Designing a minibinder against antibiotic biosynthesis monooxygenase

The target is antibiotic biosynthesis monooxygenase from Peptoniphilaceae.

Target sequence, possibly a single domain: MFLFNRKIFKEEDYKKALELIEELVKKSQAEKGCIVYKAFRDIDNKYGLCIYEEWDSKESLEAHQSTEHFKRIVPQISEIAYERSPLYRFEDLD

Starting binder sequence: GPRMKFIKAAENFVAVVGEENEESYKEQNKVLKKIKKAEPEDTFVALATELGALAFEYIQKHGTKKARAKYEPFSDVFTEYIGQ

Co-folded model of the target and the binder:
């Protein structure tokens, strides 16, 4: 299961957004069932950050959303995000 | 909007919990009432995440066919709106 989202932050919030996302990435990578959890700078938007995720199962993704780091960090990111995409969900073509 | 889509999915799931387990229902419904009153985005997301965790725990412990049928659309809306 593959997921992608993009958020844009105001300049004054960008340092905090980086700190929050860095910790979220580090702790999420340590979870059982996490295959990929990686953040990227949006080349076309200076204050845009993207997260790509890959989980071995839907159950592992659901467990991720129940973790202490998710519960603590995600509300803070959501509060400071100036603009956000949906969380896009993908599966293999096969 | 997205909050109402989430709230409706949560209500449908919590209703099934109410048919199956009174203790779990009381806990989940208490959080659901707070979600319906939440104004700031961080407050809404925090409460929604708390309910998501309780719902996941319920499915792990009590995974009835009926509960799973309502959990699936709730989990999908949670992932779409809250997930990261």
């Amino acid at each position: 299961m593959f997921l992608f989202n993009r958020k844009i932050f105001k300049e004054e919030d960008y340092k905090k957004a980086l700190e929050l996302i860095e910790e979220l990435v580090k702790k999420s990578q340590a979870e059982k069932g996490c295959i990929v959890y990686k953040a990227f700078r949006d080349i076309d938007n200076k204050y845009g950050l993207c997260i790509y995720e890959e989980w071995d199962s839907k159950e592992s993704l659901e467990a991720h959303q129940s973790t202490e780091h998710f519960k603590r960090i995600v509300p803070q990111i959501s509060e400071i995000a100036y603009e956000r995409s949906p969380l896009y969900r993908f599966e293999d073509l096969d | 909007g997205p909050r109402m889509k989430f709230i409706k999915a949560a209500e449908n799931f919590v209703a099934v919990v109410g048919e199956e387990n009174e203790e779990s229902y009381k806990e989940q419904n208490k959080v659901l009432k707070k979600i319906k009153k939440a104004e700031p985005e961080d407050t809404f997301v925090a409460l929604a995440t708390e309910l998501g965790a309780l719902a996941f725990e319920y499915i792990q412990k009590h995974g009835t066919k009926k509960a799973r049928a309502k959990y699936e659309p709730f989990s999908d809306v949670f992932t779409e709106y809250i997930g990261q």

All structures and effects on binding here are computed predictions, not measurements.

Problem: Would the binder bind better or worse after Glu41Arg and Phe56Arg?

Solution: Worse, by prediction, so the starting sequence remains the working design. In binder helix 3, Arg41 hydrogen-bonds to target Ser78 but sits near the like charge of target Arg84. Arg56 keeps the old ring's contacts with target Glu62 and Ala63 but loses Glu59. Either replacement could be responsible.

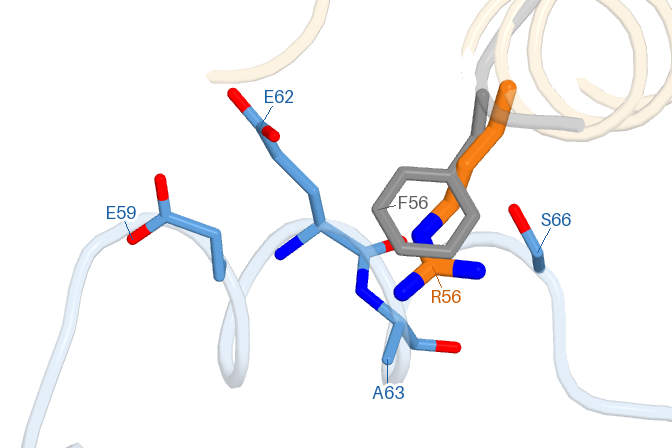
Phe56Arg beside target Glu59, Glu62 and Ala63, with the old side chain gray, the new one orange and target residues blue. These views use one predicted model apiece and draw its polar contacts as dashes; the discussion ignores those that don't recur across predictions.

Problem: For binding to the target, is the variant with Thr43Glu, Thr49Ile and Glu80Gln an upgrade or a downgrade?

Solution: A predicted upgrade, and all three join the working design. In helix 3, Thr49 touches target Phe70 and Lys71, while Ile49 also reaches Val74 and Pro75, a nonpolar patch that plausibly suits it. Gln80 in helix 4 gains a backbone hydrogen bond with target Leu87, and position 43 makes no lasting contact. The step does not separate their contributions.

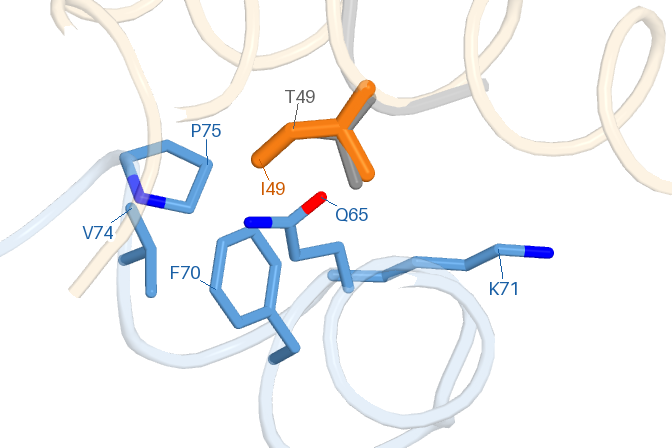
Thr49Ile among target Phe70, Lys71, Val74 and Pro75.

Problem: True or false: compared with the working design, Asp42Met, Tyr81Arg and Gly83Asp change binding very little.

Solution: False; predicted binding deteriorates sharply, and the variant is dropped. Beforehand, Asp42 lies against target Pro75 and Glu79, Tyr81 has a backbone hydrogen bond to target Arg84, and the loop residue Gly83 grazes target Gln65, Phe70 and Leu87. The variant cannot be placed reliably, so there are no new contacts to explain the loss.

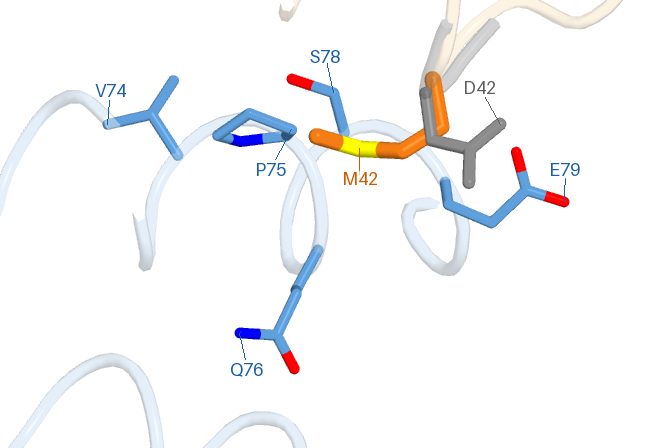
Asp42Met, laid onto the earlier design's pose, near target Pro75 and Glu79.

Problem: Would the binder bind better or worse after Glu41Asp and Tyr71Arg?

Solution: Much worse, the prediction says, and neither is kept. Asp41 retains a salt bridge with target Arg84 but no longer rests on Ser78. In helix 4, Arg71 trades tyrosine's packing against target Glu62 for a salt bridge, while binder Phe56 loses target Glu59. The new charge pair apparently cannot make up for what is lost.

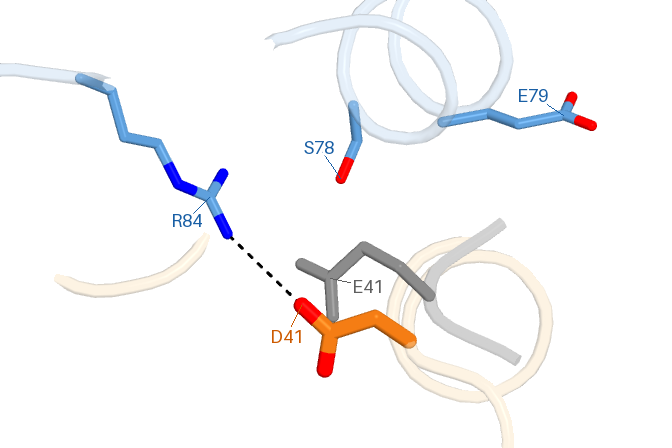
Glu41Asp with target Ser78, Glu79 and Arg84.

Problem: Is the variant with Asp76Val, Phe78Leu and Gln80Leu an upgrade or a downgrade?

Solution: A large predicted downgrade, so it is set aside. In helix 4, Asp76 forms salt bridges with target Lys58 and Arg89, Phe78 meets target Gln65 and Phe70, and Gln80 bonds to the backbone of target Leu87. No dependable arrangement emerges for the variant. Losing the charge and the aromatic ring is a plausible cause.

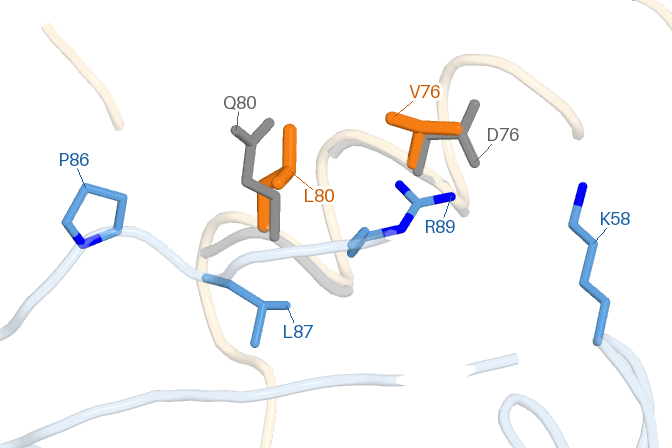
Asp76Val and Gln80Leu near target Lys58, Leu87 and Arg89.

Problem: True or false: Ser75Asn and Asp76Trp change binding very little.

Solution: False; modelled binding deteriorates, and the working design stands. Asn75 preserves serine's hydrogen bond to target Glu62. Trp76 still leans on target Arg89 but gives up the salt bridges to it and Lys58, and binder Phe78 loses target Phe70. These two basic target residues probably prefer an acidic partner.

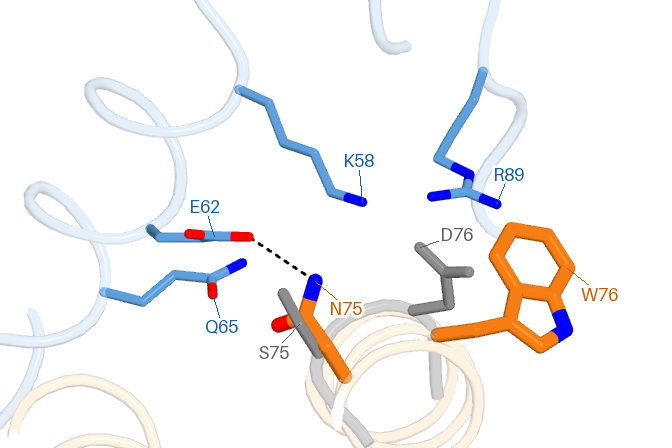
Asp76Trp and Ser75Asn with target Lys58, Glu62 and Arg89.

Problem: Would the binder bind better or worse after Gln84Ala?

Solution: Much better, by prediction, and Ala84 is carried forward. This last residue of the binder gives up glutamine's hydrogen bonds to target Lys7 and Ser78 and its packing against Lys7 and Val74, but keeps backbone hydrogen bonds to Tyr37 and His64. Binder Gly83 gains one to target Gln65, while Gln80 loses its bond to target Leu87. A small side chain may let the tail settle more comfortably.

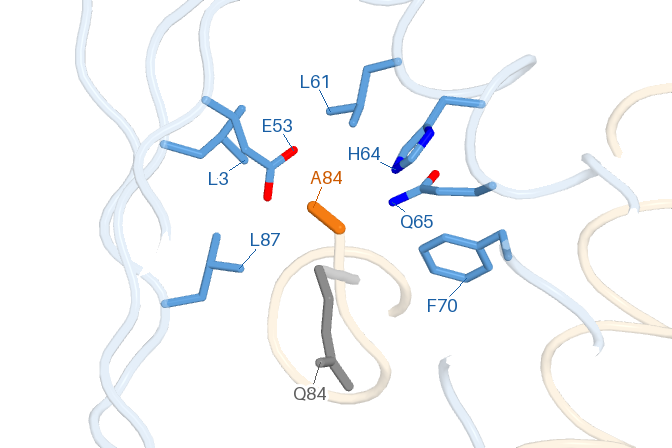
Gln84Ala among target His64, Gln65, Phe70 and Leu87.

Problem: Is Glu41Asp on its own an upgrade or a downgrade?

Solution: A predicted downgrade, so Glu41 stays. Glutamate rests against target Ser78, whereas aspartate hydrogen-bonds to it. With the charge unchanged, the longer side chain's reach and packing seem to be worth more than that bond.

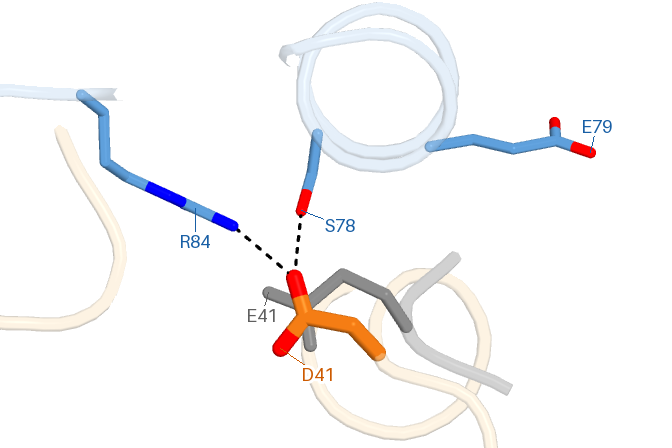
Glu41Asp beside target Ser78, Glu79 and Arg84.

Problem: True or false: Asp42Val and Phe56Met change binding very little.

Solution: False; computed binding falls steeply, and both are discarded. Val42 removes a like charge beside target Glu79 while still touching it and Pro75. Met56, however, holds only target Glu62, where the ring also covers Glu59 and Ala63. Binder Ala53 and Gln60 lose their contacts too, suggesting that the ring supports this end of helix 3.

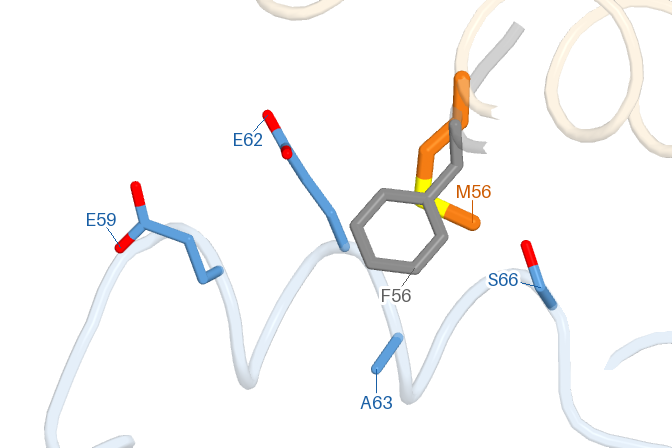
Phe56Met with target Glu59, Glu62, Ala63 and Ser66.

Problem: Would the binder bind better or worse after Glu72Asp?

Solution: Worse, according to the prediction, so Glu72 remains. From helix 4, glutamate forms a salt bridge with target Lys58 despite lying near target Glu62. The shorter aspartate loses the bridge but stays near Glu62, apparently keeping the repulsion without the compensation.

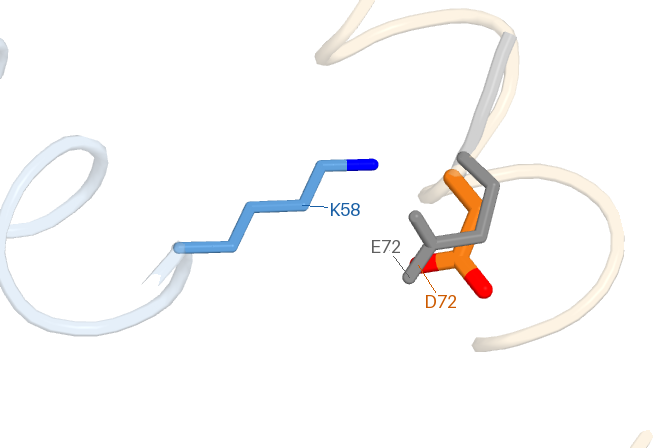
Glu72Asp and target Lys58.

Problem: Is the Phe56Tyr variant an upgrade or a downgrade?

Solution: A predicted downgrade, and Phe56 is retained. Tyrosine covers the same target residues, Glu59, Glu62 and Ala63, and adds a hydrogen bond to Glu59. The contacts do not explain the result, though drawing a hydroxyl out of water can cost more than its new bond repays.

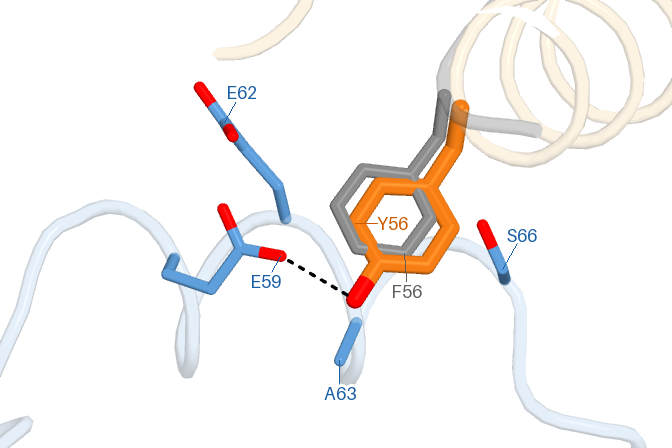
Phe56Tyr against target Glu59, Glu62 and Ala63.

Problem: True or false: Asp42Arg and His62Tyr change binding very little.

Solution: False; predicted binding improves, and both enter the working design. Asp42 puts a negative charge beside target Glu79. Arg42 makes a salt bridge there instead and extends its packing from target Pro75 and Glu79 to Gln76. Binder position 62 has no persistent contact before or after, so the charge reversal is the likelier cause, though it is not tested alone.

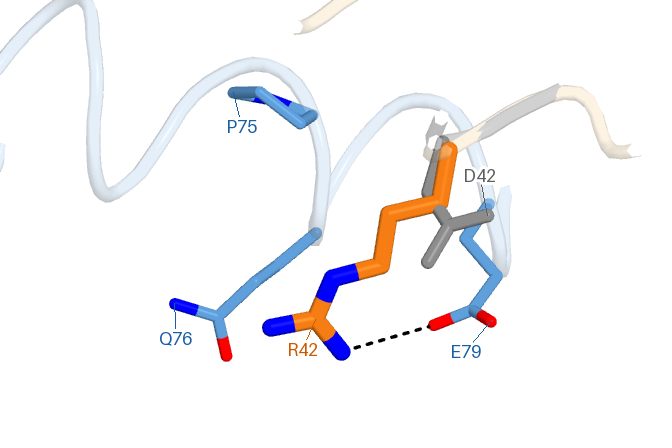
Asp42Arg with target Pro75, Gln76 and Glu79.

Problem: Would the binder bind better or worse after Arg42Gly, Phe56Ser and Gln60Phe?

Solution: Far worse, by prediction, and none is adopted. Gly42 has only a backbone hydrogen bond to target Glu79 in place of arginine's salt bridge and packing. Ser56 loses the ring's contacts, and Phe60 loses glutamine's hydrogen bond to target Glu59. Helix 3 seems to loosen its hold at both ends.

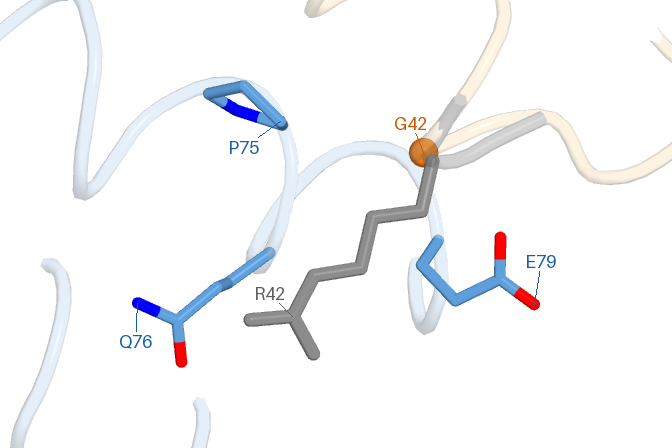
Arg42Gly beside target Pro75, Gln76 and Glu79.

Problem: Is the variant with Ser75Gly and Tyr81Gly an upgrade or a downgrade?

Solution: A severe downgrade in the model, so it is dropped. Gly75 loses serine's hydrogen bond to target Glu62, while position 81 only brushes target Arg84 either way. Binder Phe78 also loses target Phe70, and Ala84 its bond to target His64. The flexible glycines may destabilize helix 4, spreading the damage.

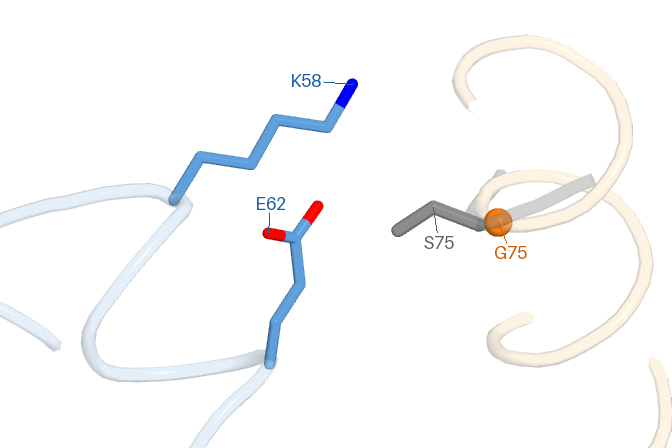
Ser75Gly near target Lys58 and Glu62.

Problem: True or false: Ala84Lys changes binding very little.

Solution: False; expected binding deteriorates greatly, and Ala84 stays. Alanine has backbone hydrogen bonds to target Tyr37 and His64, but the lysine variant's placement is too uncertain to assign contacts. A long, positive side chain may fit poorly at a site close to target Lys7.

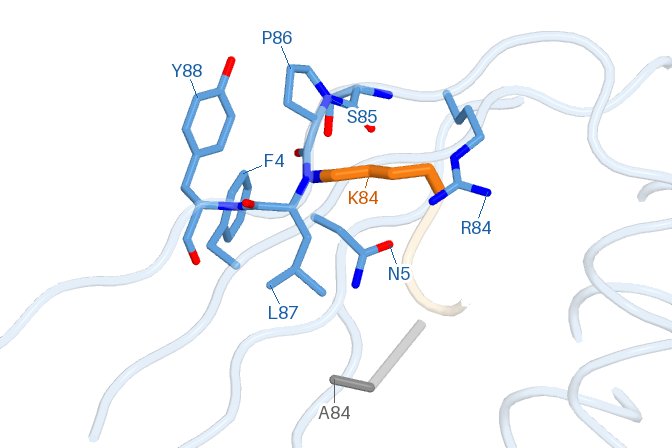
Ala84Lys, laid onto the earlier design's pose, near target Asn5, Arg84 and Leu87.

Problem: Would the binder bind better or worse after Ile49Thr, Gln80Glu and Ala84Gln?

Solution: Much worse, the model predicts, so these returns to the starting residues are rejected. Thr49 loses target Val74 and Pro75. Glu80 regains the backbone bond with target Leu87, and Gln84 its hydrogen bonds to target Lys7 and Ser78, but binder Gly83 loses its bond to target Gln65. This fits the idea that nonpolar packing and a small final residue matter more than added polar contacts.

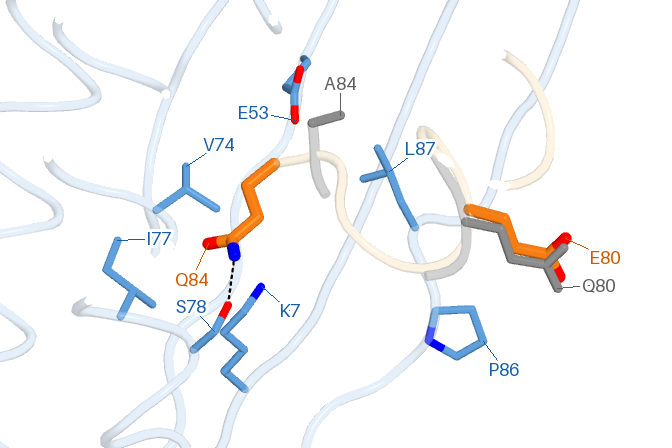
Ala84Gln and Gln80Glu with target Lys7, Val74, Ser78 and Leu87.

Problem: Is the Ala53Val variant an upgrade or a downgrade?

Solution: A large predicted downgrade, and Ala53 is kept. Both residues meet target Ser66 from helix 3, so the local contact does not explain it. Farther away, binder Gly83 loses its bond to target Gln65 as Gln80 regains its bond to target Leu87. The branched valine may crowd a tight spot and shift the binder.

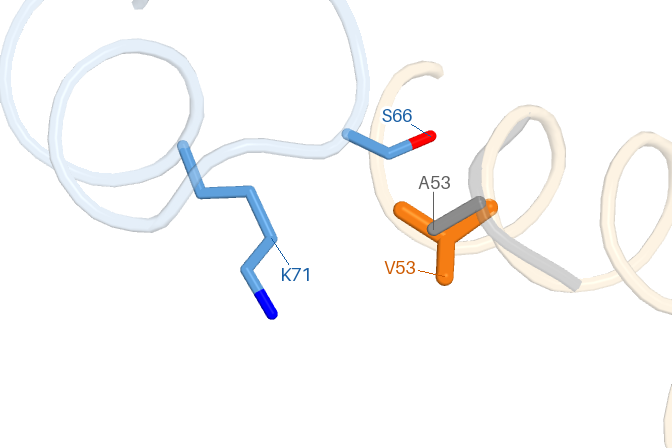
Ala53Val beside target Ser66 and Lys71.

Problem: True or false: Gln60Arg, Gln80Glu and Ala84Asn change binding very little.

Solution: False; predicted binding deteriorates, and the working design is unchanged. Despite its opposite charge, Arg60 hardly reaches target Glu59, to which glutamine hydrogen-bonds. Position 80 remains marginal. Asn84 exchanges backbone bonds to target Tyr37 and His64 for one to Lys7 and contact with Asn5 and Leu87. Binder Gly83 loses its bond to target Gln65, suggesting a displaced tail.

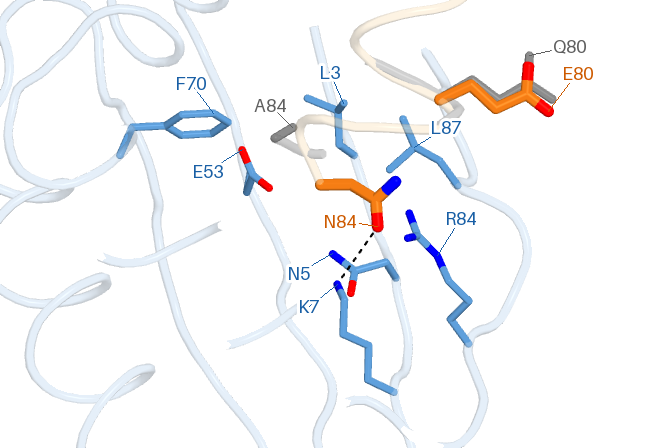
Ala84Asn and Gln80Glu among target Asn5, Lys7, Arg84 and Leu87.

Problem: Would the binder bind better or worse after Glu41Val and Ala46Ile?

Solution: Far worse, by prediction, and neither is carried forward. Val41 still touches target Ser78, and Ile46 target Pro75, but binder Ala53 parts from target Ser66 and Gly83 loses its bond to target Gln65. Extra bulk at 46 may wedge helix 3 away, although losing Glu41 could also matter.

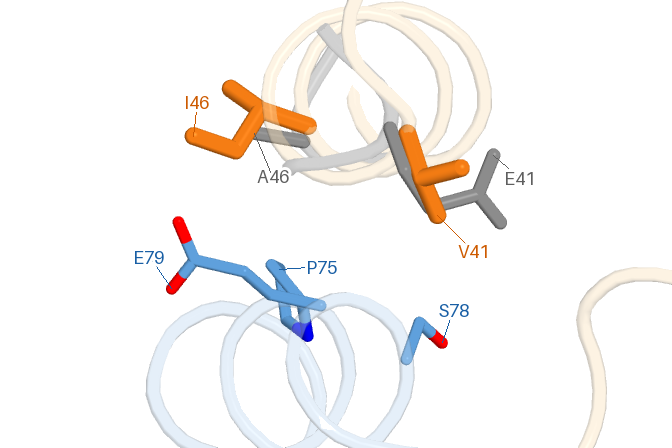
Glu41Val and Ala46Ile with target Pro75, Ser78 and Glu79.

The best design overall carries Asp42Arg, Thr43Glu, Thr49Ile, His62Tyr, Glu80Gln and Gln84Ala. It is predicted to bind far better than the start, with a confidently modelled interface.

Final binder sequence: GPRMKFIKAAENFVAVVGEENEESYKEQNKVLKKIKKAEPEREFVALAIELGALAFEYIQKYGTKKARAKYEPFSDVFTQYIGA

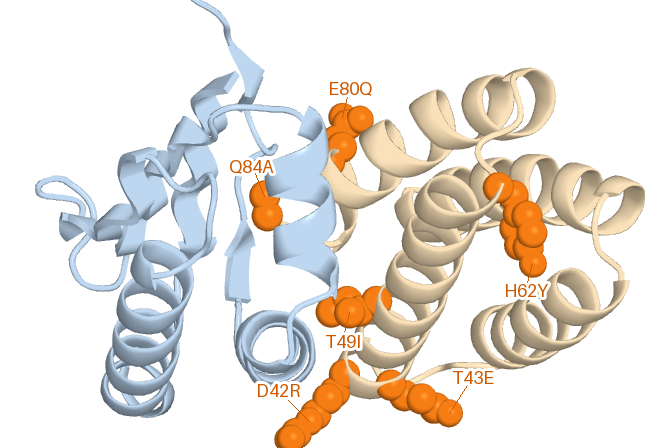
The whole final complex, with the target pale blue, the binder pale orange and side chains that differ from the start as orange spheres.

The predictions favor a binder that holds this target with helices 3 and 4 and a compact tail. On helix 3, they favor nonpolar Val45 and Ile49 over target Val74 and Pro75, a positive Arg42 facing target Glu79, and the full length of Glu41 against target Ser78. Small alanines suit positions 46 and 53. Phenylalanine is preferred at 56, over target Glu59, Glu62 and Ala63, with binder Gln60 hydrogen-bonding alongside.

On helix 4, they favor acidic Glu72 and Asp76 within reach of target Lys58, with Asp76 also pairing with target Arg89. The binder's aromatic Tyr71 and Phe78 supply packing, while its Ser75 and Thr79 hydrogen-bond to target Glu62 and Gln65, respectively. In the tail, small Gly83 and Ala84 make backbone bonds to target Gln65, Tyr37 and His64.

The evidence is cleanest at binder positions 41, 53, 56, 72 and 84, where replacements are tried alone. Overall, the predictions argue against bulk at close contacts or the final residue, shortened acidic side chains, glycines in the contacting helices, and choosing a replacement just because it adds a hydrogen bond.